# An antibody Fv against a DUF7768 domain-containing protein

The starting design was an antibody Fv, made of heavy-chain (HC) and light-chain (LC) variable domains, set against a helical face of a DUF7768 domain-containing protein from Bacillota. All structures and binding outcomes described here were computed predictions, not measurements.

Target: MKLVYVCSPYKGDVEYNTSKAQGYCRFVCNQGDLPFAPHLHNTQFLDDSVKEEREDGKFLGLQMLSRSDELWAFGGKISEGMMTEIDAAKGLGIPIMFYSDRCERRGE

Starting design: VH: QVQLQESGPGLVKPSQTLSLTCSFSGFSLSRSGVPMGWIRQPSGKGLEWLAHISSDGDTYYNPSLKSRLTISKDTSKNQVSLKITSVTAADTAVYFCARPGRFSKAFASWGQGTLVTVSS VL: DIQMTQSTSSLSASVGDRVTITCRASQSVGRNLNWYQQKPGKAVKLLIYWPLVRASGVPSRFSGSGSGTDYTLTISSLQQEDFATYFCQQNQSAPLTFGQGTKLEIK

This is the structural model for those sequences.
Amino acid sequence: MKLVYVCSPYKGDVEYNTSKAQGYCRFVCNQGDLPFAPHLHNTQFLDDSVKEEREDGKFLGLQMLSRSDELWAFGGKISEGMMTEIDAAKGLGIPIMFYSDRCERRGE
Amino acid sequence: QVQLQESGPGLVKPSQTLSLTCSFSGFSLSRSGVPMGWIRQPSGKGLEWLAHISSDGDTYYNPSLKSRLTISKDTSKNQVSLKITSVTAADTAVYFCARPGRFSKAFASWGQGTLVTVSS
Amino acid sequence: DIQMTQSTSSLSASVGDRVTITCRASQSVGRNLNWYQQKPGKAVKLLIYWPLVRASGVPSRFSGSGSGTDYTLTISSLQQEDFATYFCQQNQSAPLTFGQGTKLEIK
């Protein structure tokens, strides 16, 4: 069982992006792995609309990434927040897997 | 969003007490118990951390200046203040207030700074 | 006290160059290392923290690397607006300390 950091968009259409992240986490579960989606977790107790709390949530998510086995990036368009997470994973030596917004495996 | 503004006397005579105030907009100190700090920069030189006050109200001082520094907060005015006693020409600097991130503790928000000159 | 040393006080480079600024700690600071940008007449700006992570709004041409005692800030393709002084800073232990700064001048 791998700890999988779920990397997907949040900012913009928050309701849509949250629903998609839930589906990405279910996909990870269906692979027999443990998902962690930072913006599903941190927004339960941090207000993302407050800039400093958004930075707090980003930092907390990166602490979890450093403990994760892999980062799985979902969706075709890589947001600024996703790029930050992907770059952090590269610096940490954590494998990165790319998936479409339909959970189809993609090339790099 | 969060904005920080330093206020100070501009000119202070040697041996006097330097008083600085940092005013906030975009949040309240009472709302979140947010930590704040003070950093200074003498002309053409580097940055020196002076003090910070934690969200709990605990105070921390640079040991090299500790006996002369007092940091305090006024939650009703959204202000954090720094006092430096017995100033000398070595205290001439631009003084910044800055807000550390809650977890990262990196100084994510800085004021524009206020110049204080110690001169006879 | 942890001393932070930026061995280069000033650098000259051209627009489009790859620039690397180094920082050394007198003892390990782990991931408690931050980078700041200072321009005349402007507030100091956090660029990089937890030495790998860009602060919000910082262009992707800025990156950080390093661990332990040796850290770098890299600008992959220098732009005109990047002339500034860059400071590293440790927040592993009090007193919090900064490097002396590296002034980046664009030719």
């Amino acid at each position: 069982m791998k700890l999988v950091y779920v990397c997907s968009p949040y900012k913009g259409d928050v309701e849509y992006n949250t629903s998609k992240a839930q589906g990405y986490c279910r996909f990870v579960c269906n692979q027999g792995d443990l998902p962690f989606a930072p913006h599903l977790h941190n927004t339960q107790f941090l207000d993302d609309s407050v800039k400093e709390e958004r930075e707090d949530g980003k930092f907390l998510g990166l602490q979890m990434l450093s403990r994760s086995d892999e980062l799985w990036a979902f969706g075709g368009k890589i947001s600024e927040g996703m790029m930050t997470e992907i770059d952090a994973a590269k610096g940490l030596g954590i494998p990165i897997m790319f998936y479409s917004d339909r959970c189809e495996r993609r090339g790099e | 969003q969060v904005q920080l503004q330093e206020s100070g006397p501009g000119l202070v005579k040697p041996s006097q007490t330097l008083s600085l105030t940092c005013s906030f907009s975009g949040f309240s100190l009472s709302r979140s118990g947010v930590p704040m700090g003070w950093i200074r920069q003498p002309s053409g030189k580097g940055l020196e951390w002076l003090a910070h006050i934690s969200s709990d109200g605990d105070t921390y001082y640079n040991p090299s200046l500790k006996s002369r520094l007092t940091i305090s907060k006024d939650t009703s005015k959204n202000q954090v203040s720094l006092k430096i006693t017995s100033v000398t020409a070595a205290d001439t600097a631009v003084y910044f207030c800055a807000r550390p991130g809650r977890f990262s503790k990196a100084f994510a928000s800085w004021g524009q700074g206020t110049l204080v000159t110690v001169s006879s | 006290d942890i001393q932070m040393t930026q061995s280069t006080s000033s650098l000259s480079a051209s627009v489009g160059d790859r620039v690397t600024i180094t920082c050394r700690a007198s003892q390990s600071v782990g991931r408690n290392l931050n980078w700041y940008q200072q321009k005349p007449g402007k507030a100091v700006k956090l660029l990089i923290y937890w030495p790998l992570v860009r602060a919000s709004g910082v262009p992707s041409r800025f990156s950080g690397s390093g661990s332990g005692t040796d850290y770098t800030l890299t600008i992959s393709s220098l732009q005109q607006e990047d002339f500034a002084t860059y400071f590293c800073q440790q927040n592993q232990s009090a007193p919090l300390t900064f490097g002396q700064g590296t002034k980046l001048e664009i030719k």

Residues are numbered sequentially along each chain. HC Phe103 and Ser104, from the CDR-H3 loop, surrounded target Phe59 together with LC Tyr49 and Trp50. HC Arg99 and Arg102 formed salt bridges with target Glu52 and Asp56, respectively. Along CDR-L2, LC Leu52 lay against target Gly91 and Leu92, LC Val53 touched target Leu62, LC Arg54 paired with target Asp87, and LC Ser56 hydrogen-bonded to target Glu55 and Lys58.

## CDR-L2 and CDR-H3 along the target helix

The first design carried LC A55L, at an alanine that only grazed target Lys58. It gave a predicted gain and became the best design so far. The leucine rested against target Glu55, while LC Arg31 and Trp50 picked up contacts with target Leu92. The longer side chain probably reached the nonpolar stem of the glutamate.

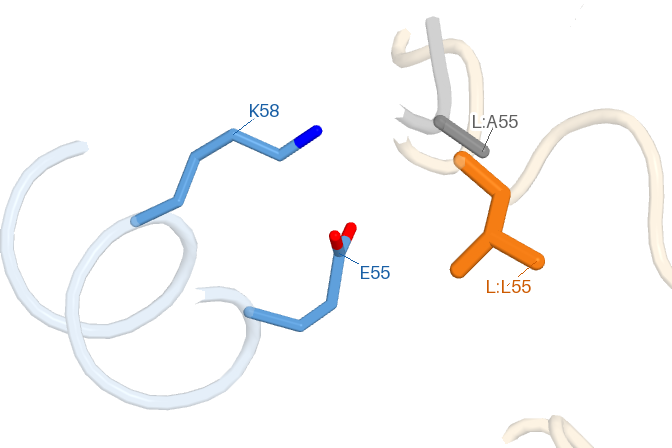
LC A55L beside target Glu55 and Lys58, with the old side chain gray, the new one orange and target residues blue. The close-ups each come from a single predicted structure, whose polar contacts are dashed; the text counts only contacts that most of the models share.

HC F103L replaced the ring that lay against target Asp56, Phe59 and Leu60. The result was a predicted loss. Leucine touched the same three residues, so the difference may lie in how fully a broad, flat ring covers them.

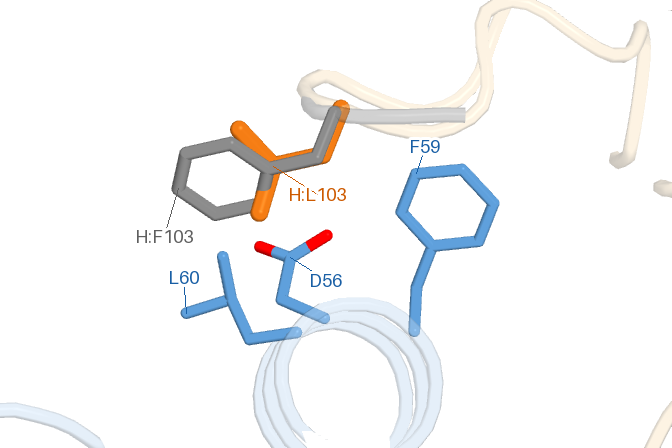
HC F103L with target Asp56, Phe59 and Leu60.

HC F103R put a positive charge in place of that same ring, next to target Asp56. A large predicted loss followed, and the Fv could not be placed reliably. Burying a charge against target Phe59 and Leu60 may have cost more than the aspartate could repay.

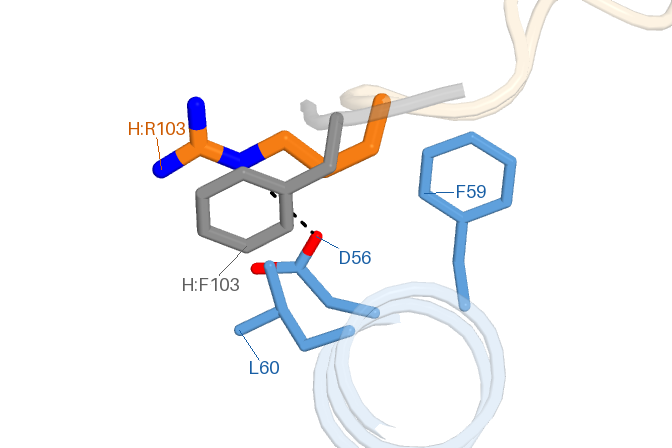
HC F103R near target Asp56, Phe59 and Leu60.

HC F103I offered the same patch a hydrophobic side chain branched close to the backbone. It produced a predicted loss. Like leucine, isoleucine kept all three partners, suggesting that hydrophobicity alone could not stand in for the shape of phenylalanine.

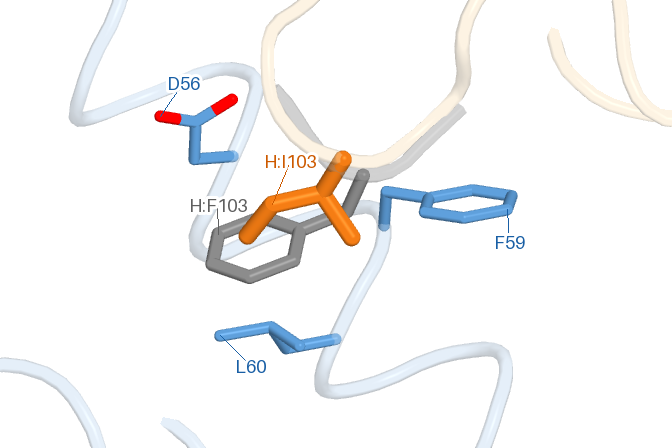
HC F103I against target Asp56, Phe59 and Leu60.

The next design combined HC R99I + LC R31L + LC S56Y. In that order, the old residues had paired with target Glu52, touched target Leu92, and hydrogen-bonded to target Glu55 and Lys58. The predicted loss was large, with no dependable binding arrangement. Removing a salt bridge or crowding the serine's site could each have contributed, but the effects could not be separated.

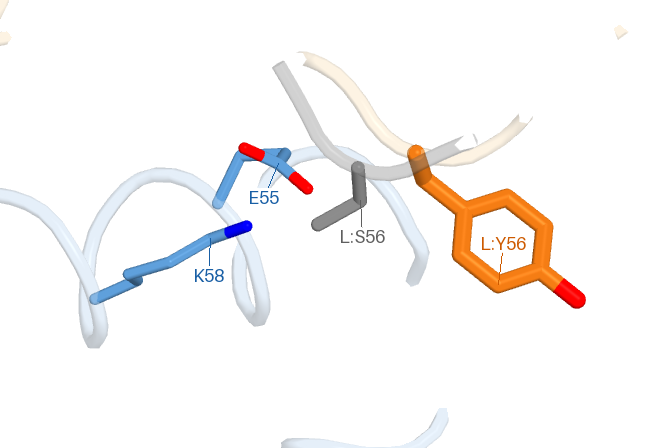
LC S56Y with target Glu55 and Lys58.

## The surroundings of target Phe59

LC W50F shrank a tryptophan that spanned target Phe59, Leu62, Gln63, Ser66 and Leu92. This brought a predicted loss. Phenylalanine retained only the contact with target Phe59, so the reach of the double ring appeared to matter beyond simply being aromatic.

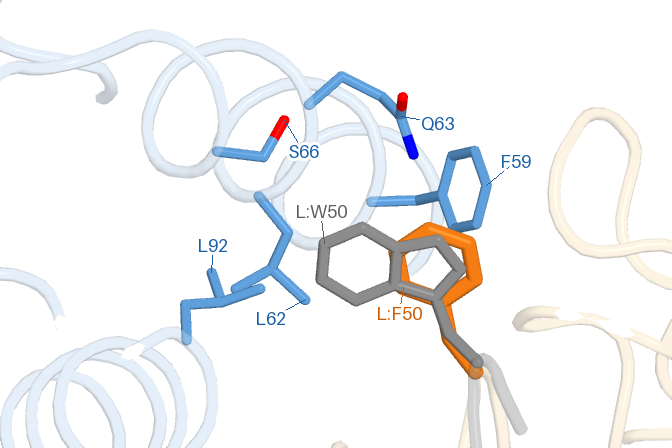
LC W50F among target Phe59, Leu62, Gln63, Ser66 and Leu92.

HC F103P + HC S109D + LC R31I changed the ring on target Asp56, Phe59 and Leu60, a serine with no lasting target contact, and the arginine on target Leu92. The design suffered a large predicted loss, and its position on the target was uncertain. Proline removes the ring and restricts the backbone, making it a plausible cause, though it was not tested alone.

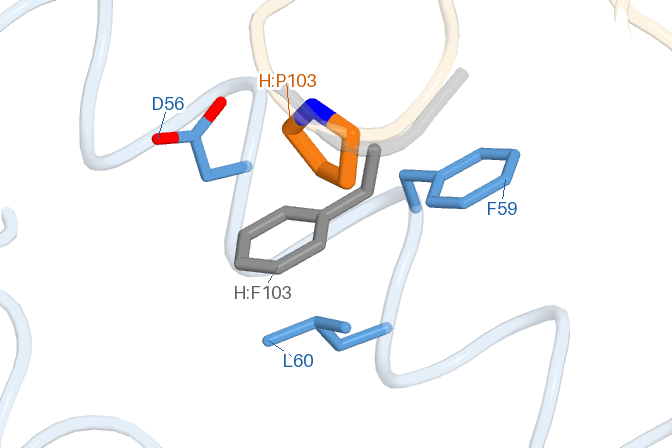
HC F103P beside target Asp56, Phe59 and Leu60.

LC Y49L altered a framework tyrosine that, in the best design so far, hydrogen-bonded to target Glu55 and leaned on both Glu55 and Phe59. It led to a large predicted loss. Leucine kept only target Phe59. Elsewhere, LC Trp50 left target Leu92, LC Leu55 left target Glu55, and LC Arg54 lost a backbone hydrogen bond to target Lys58. The tyrosine may therefore have helped seat the neighbouring loop.

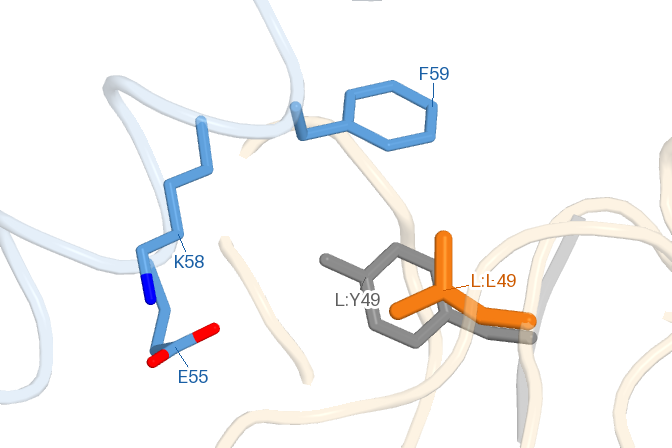
LC Y49L with target Glu55, Lys58 and Phe59.

## The rim and centre of the interface

LC P51R replaced a CDR-L2 proline that had no consistent contact with the target. A predicted gain resulted, and the mutation joined LC A55L in the best design so far. The arginine merely brushed target Gly91, while HC Arg31 gained a salt bridge with Asp47 in a target loop. Freeing the backbone may have adjusted how the Fv sat, since the local contact explained little.

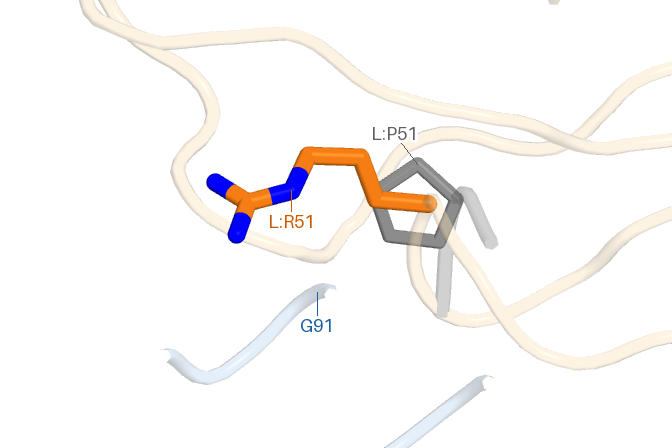
LC P51R near target Gly91.

HC F103H + LC R31W + LC S56N exchanged the ring beside target Phe59, the arginine on target Leu92, and the serine bonded to target Glu55 and Lys58. Together they caused a large predicted loss and left no trustworthy model of the complex. Histidine is more polar than phenylalanine and the other two replacements add bulk, so any of them could have spoiled the fit.

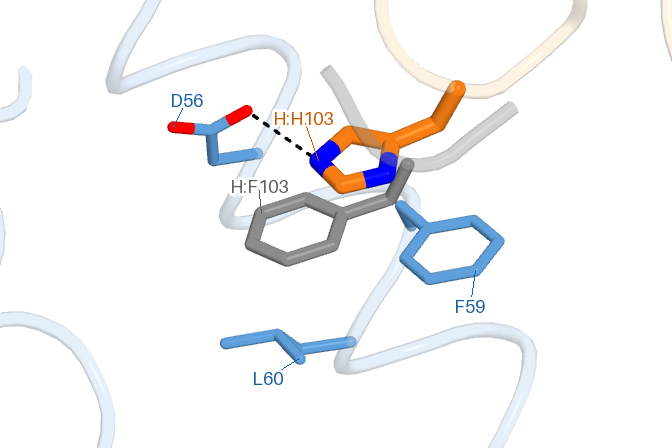
HC F103H with target Asp56, Phe59 and Leu60.

LC Y49A cut the tyrosine on target Glu55 and Phe59 back to a methyl group. The outcome was a large predicted loss. Alanine still touched target Phe59 but no longer held Glu55. HC Phe103 lost target Phe59, HC Arg31 lost target Asp47, and LC Arg31 lost target Leu92. New contacts from HC Arg102, LC Val53 and LC Ser56, to target Asp56, Phe59 and Arg54 respectively, did not compensate. As with leucine, the missing ring and hydroxyl seemed to unsettle the wider interface.

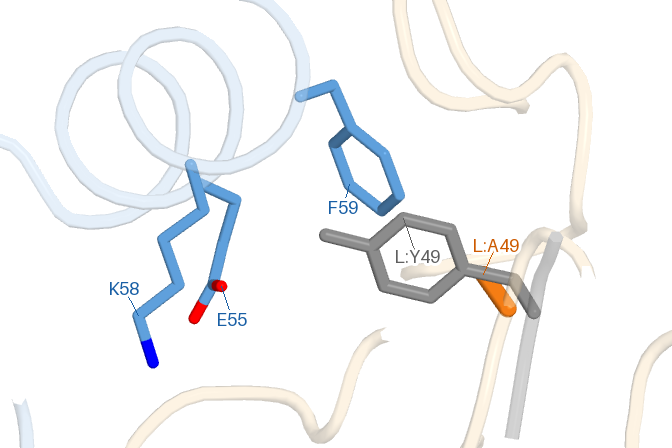
LC Y49A beside target Glu55, Lys58 and Phe59.

HC R31Y changed the CDR-H1 arginine that bridged to target Asp47 and Glu53. It registered a predicted loss. Tyrosine found no stable partner, consistent with this acidic edge preferring a long, positively charged side chain.

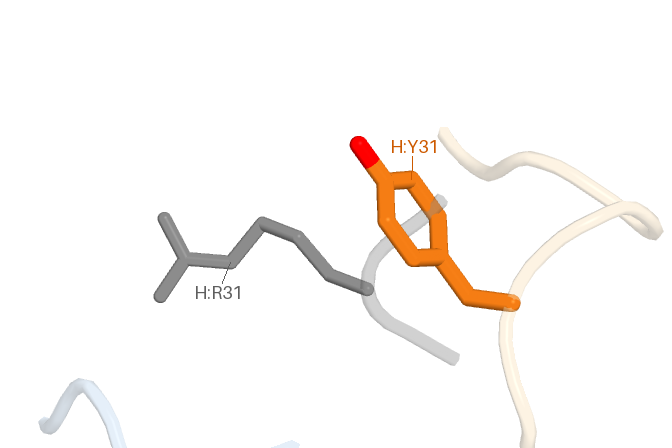
HC R31Y, with the old binder laid onto the new pose and no target residue close enough to be drawn.

LC R31M + LC W50I + LC S56W replaced the arginine on target Leu92, the tryptophan across target Phe59, Gln63, Ser66 and Leu92, and the serine at target Glu55 and Lys58. The predicted loss was large, and no clear docking position emerged. Losing the tryptophan's surface probably hurt, as with LC W50F, but the other mutations may have shared the blame.

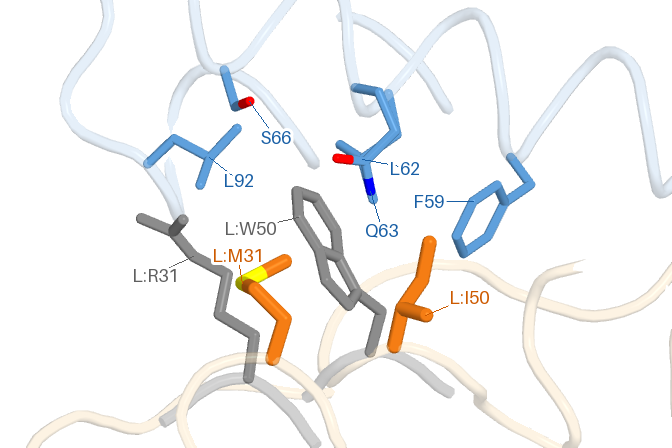
LC W50I + LC R31M with target Phe59, Leu62, Gln63, Ser66 and Leu92.

HC R31K + HC R99S + LC Y49R altered the arginine paired with target Asp47 and Glu53, the arginine paired with target Glu52, and the tyrosine on target Glu55 and Phe59. This combination gave a large predicted loss without a reliable placement. Lysine preserved a charge, but serine could not form a salt bridge, and replacing the tyrosine had already been costly in single mutants.

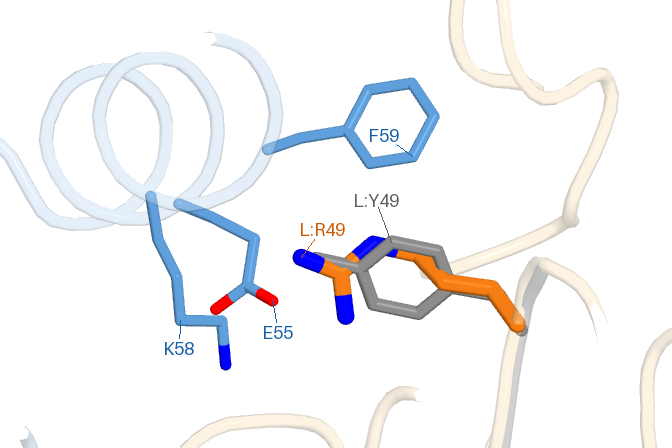
LC Y49R laid onto the earlier design's pose, near target Glu55, Lys58 and Phe59.

LC W50K substituted lysine for the tryptophan covering target Phe59, Gln63, Ser66 and Leu92. A large predicted loss came with it, leaving the new contacts unresolved. A thin, charged chain presumably suited this uncharged patch even less than phenylalanine had.

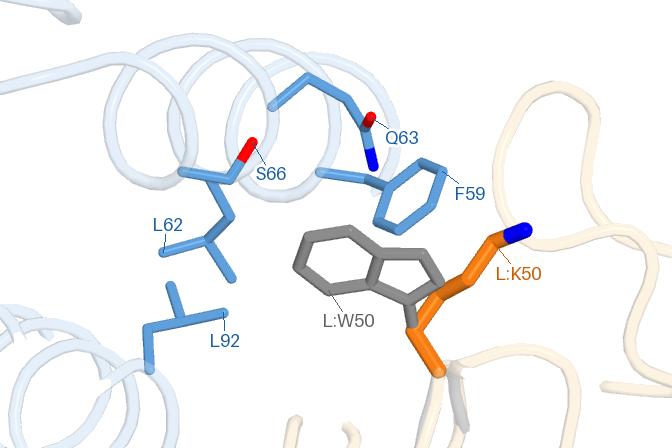
LC W50K laid onto the earlier design's pose, with target Phe59, Leu62, Gln63, Ser66 and Leu92.

HC R31F + HC R102Y + LC R31L exchanged three arginines, which had met target Asp47 and Glu53, target Asp56, and target Leu92, respectively. The design showed a large predicted loss and no well-defined binding position. Less positive charge facing an acidic surface was a likely reason, although no single mutation could be held responsible.

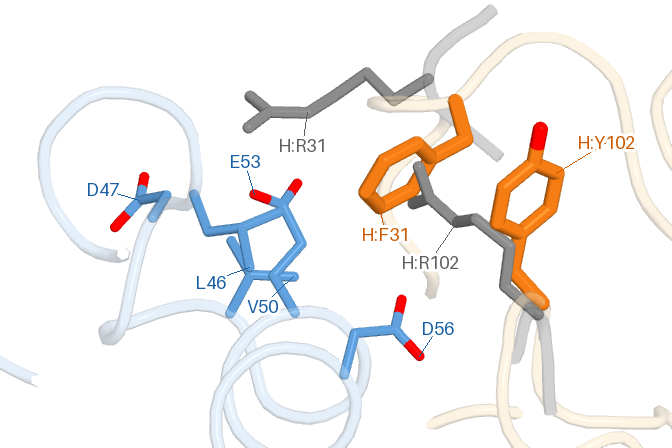
HC R31F + HC R102Y near target Leu46, Asp47, Val50, Glu53 and Asp56.

## Around target Glu55 and Leu62

LC L55P changed the leucine resting on target Glu55. It yielded a predicted loss, so leucine stayed. Proline only skimmed target Glu55 and Lys58, and a new backbone hydrogen bond between LC Gly57 and target Glu80 apparently did not make up for the reduced packing. Like the original alanine, proline probably lacked the necessary reach.

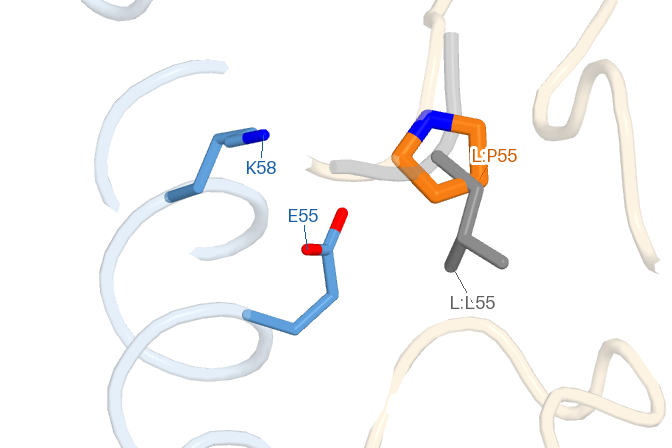
LC L55P beside target Glu55 and Lys58.

HC Y60S + HC G101L + LC V53A changed two HC residues without persistent target contacts and the valine touching target Leu62. The result was a predicted gain, and all three mutations were kept. HC Leu101 settled against target Glu55, HC Ser60 made no regular contact, and LC Ala53 scarcely reached target Leu62. HC Arg102 added packing against target Asp56, while HC Arg31 lost target Asp47 and LC Arg31 lost target Leu92. The new leucine contact was a plausible benefit, but no design isolated it.

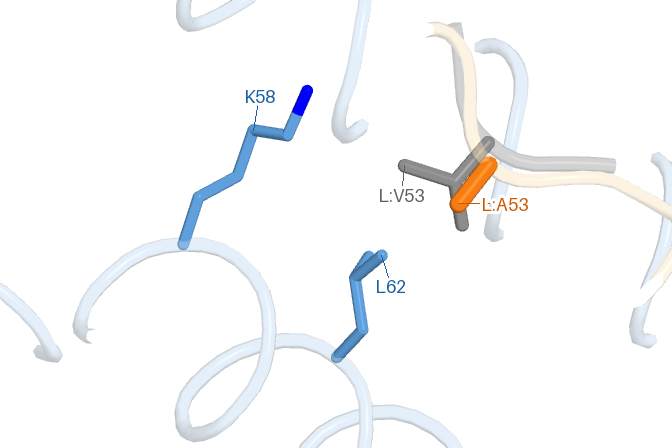
LC V53A with target Lys58 and Leu62.

## What the target wants from a binder

That last design was the best overall, carrying HC Y60S + HC G101L + LC P51R + LC V53A + LC A55L. It represented a large predicted gain over the start, with moderate confidence in the modelled interface.

Final design: VH: QVQLQESGPGLVKPSQTLSLTCSFSGFSLSRSGVPMGWIRQPSGKGLEWLAHISSDGDTSYNPSLKSRLTISKDTSKNQVSLKITSVTAADTAVYFCARPLRFSKAFASWGQGTLVTVSS VL: DIQMTQSTSSLSASVGDRVTITCRASQSVGRNLNWYQQKPGKAVKLLIYWRLARLSGVPSRFSGSGSGTDYTLTISSLQQEDFATYFCQQNQSAPLTFGQGTKLEIK

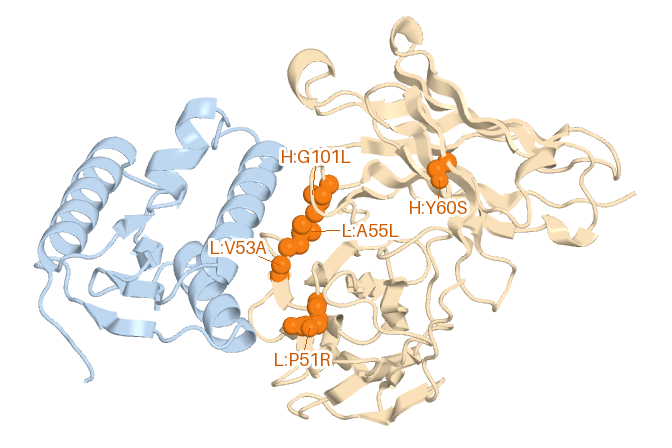
The whole final complex, with the target pale blue, the binder pale orange and side chains that differ from the start as orange spheres.

The predictions favored three aromatic residues around target Phe59: phenylalanine at HC 103, tryptophan at LC 50 for its reach, and tyrosine at LC 49, which also hydrogen-bonded to target Glu55. That glutamate offered a packing surface too, best served at LC 55 by leucine. Leucine at HC 101 and the small, hydrogen-bonding LC Ser56 also met it, though both were tested only in combinations.

Along the acidic edge, the favored design placed HC Arg31, Arg99 and Arg102 opposite target Glu53, Glu52 and Asp56, with only HC Arg31 tested alone. Arginine was also preferred to proline at LC 51, for reasons the contacts left unclear. The predictions argued against shrinking the central aromatics or replacing them with charged residues, shortening LC Leu55, and stripping positive charge from the HC loops that faced the acids.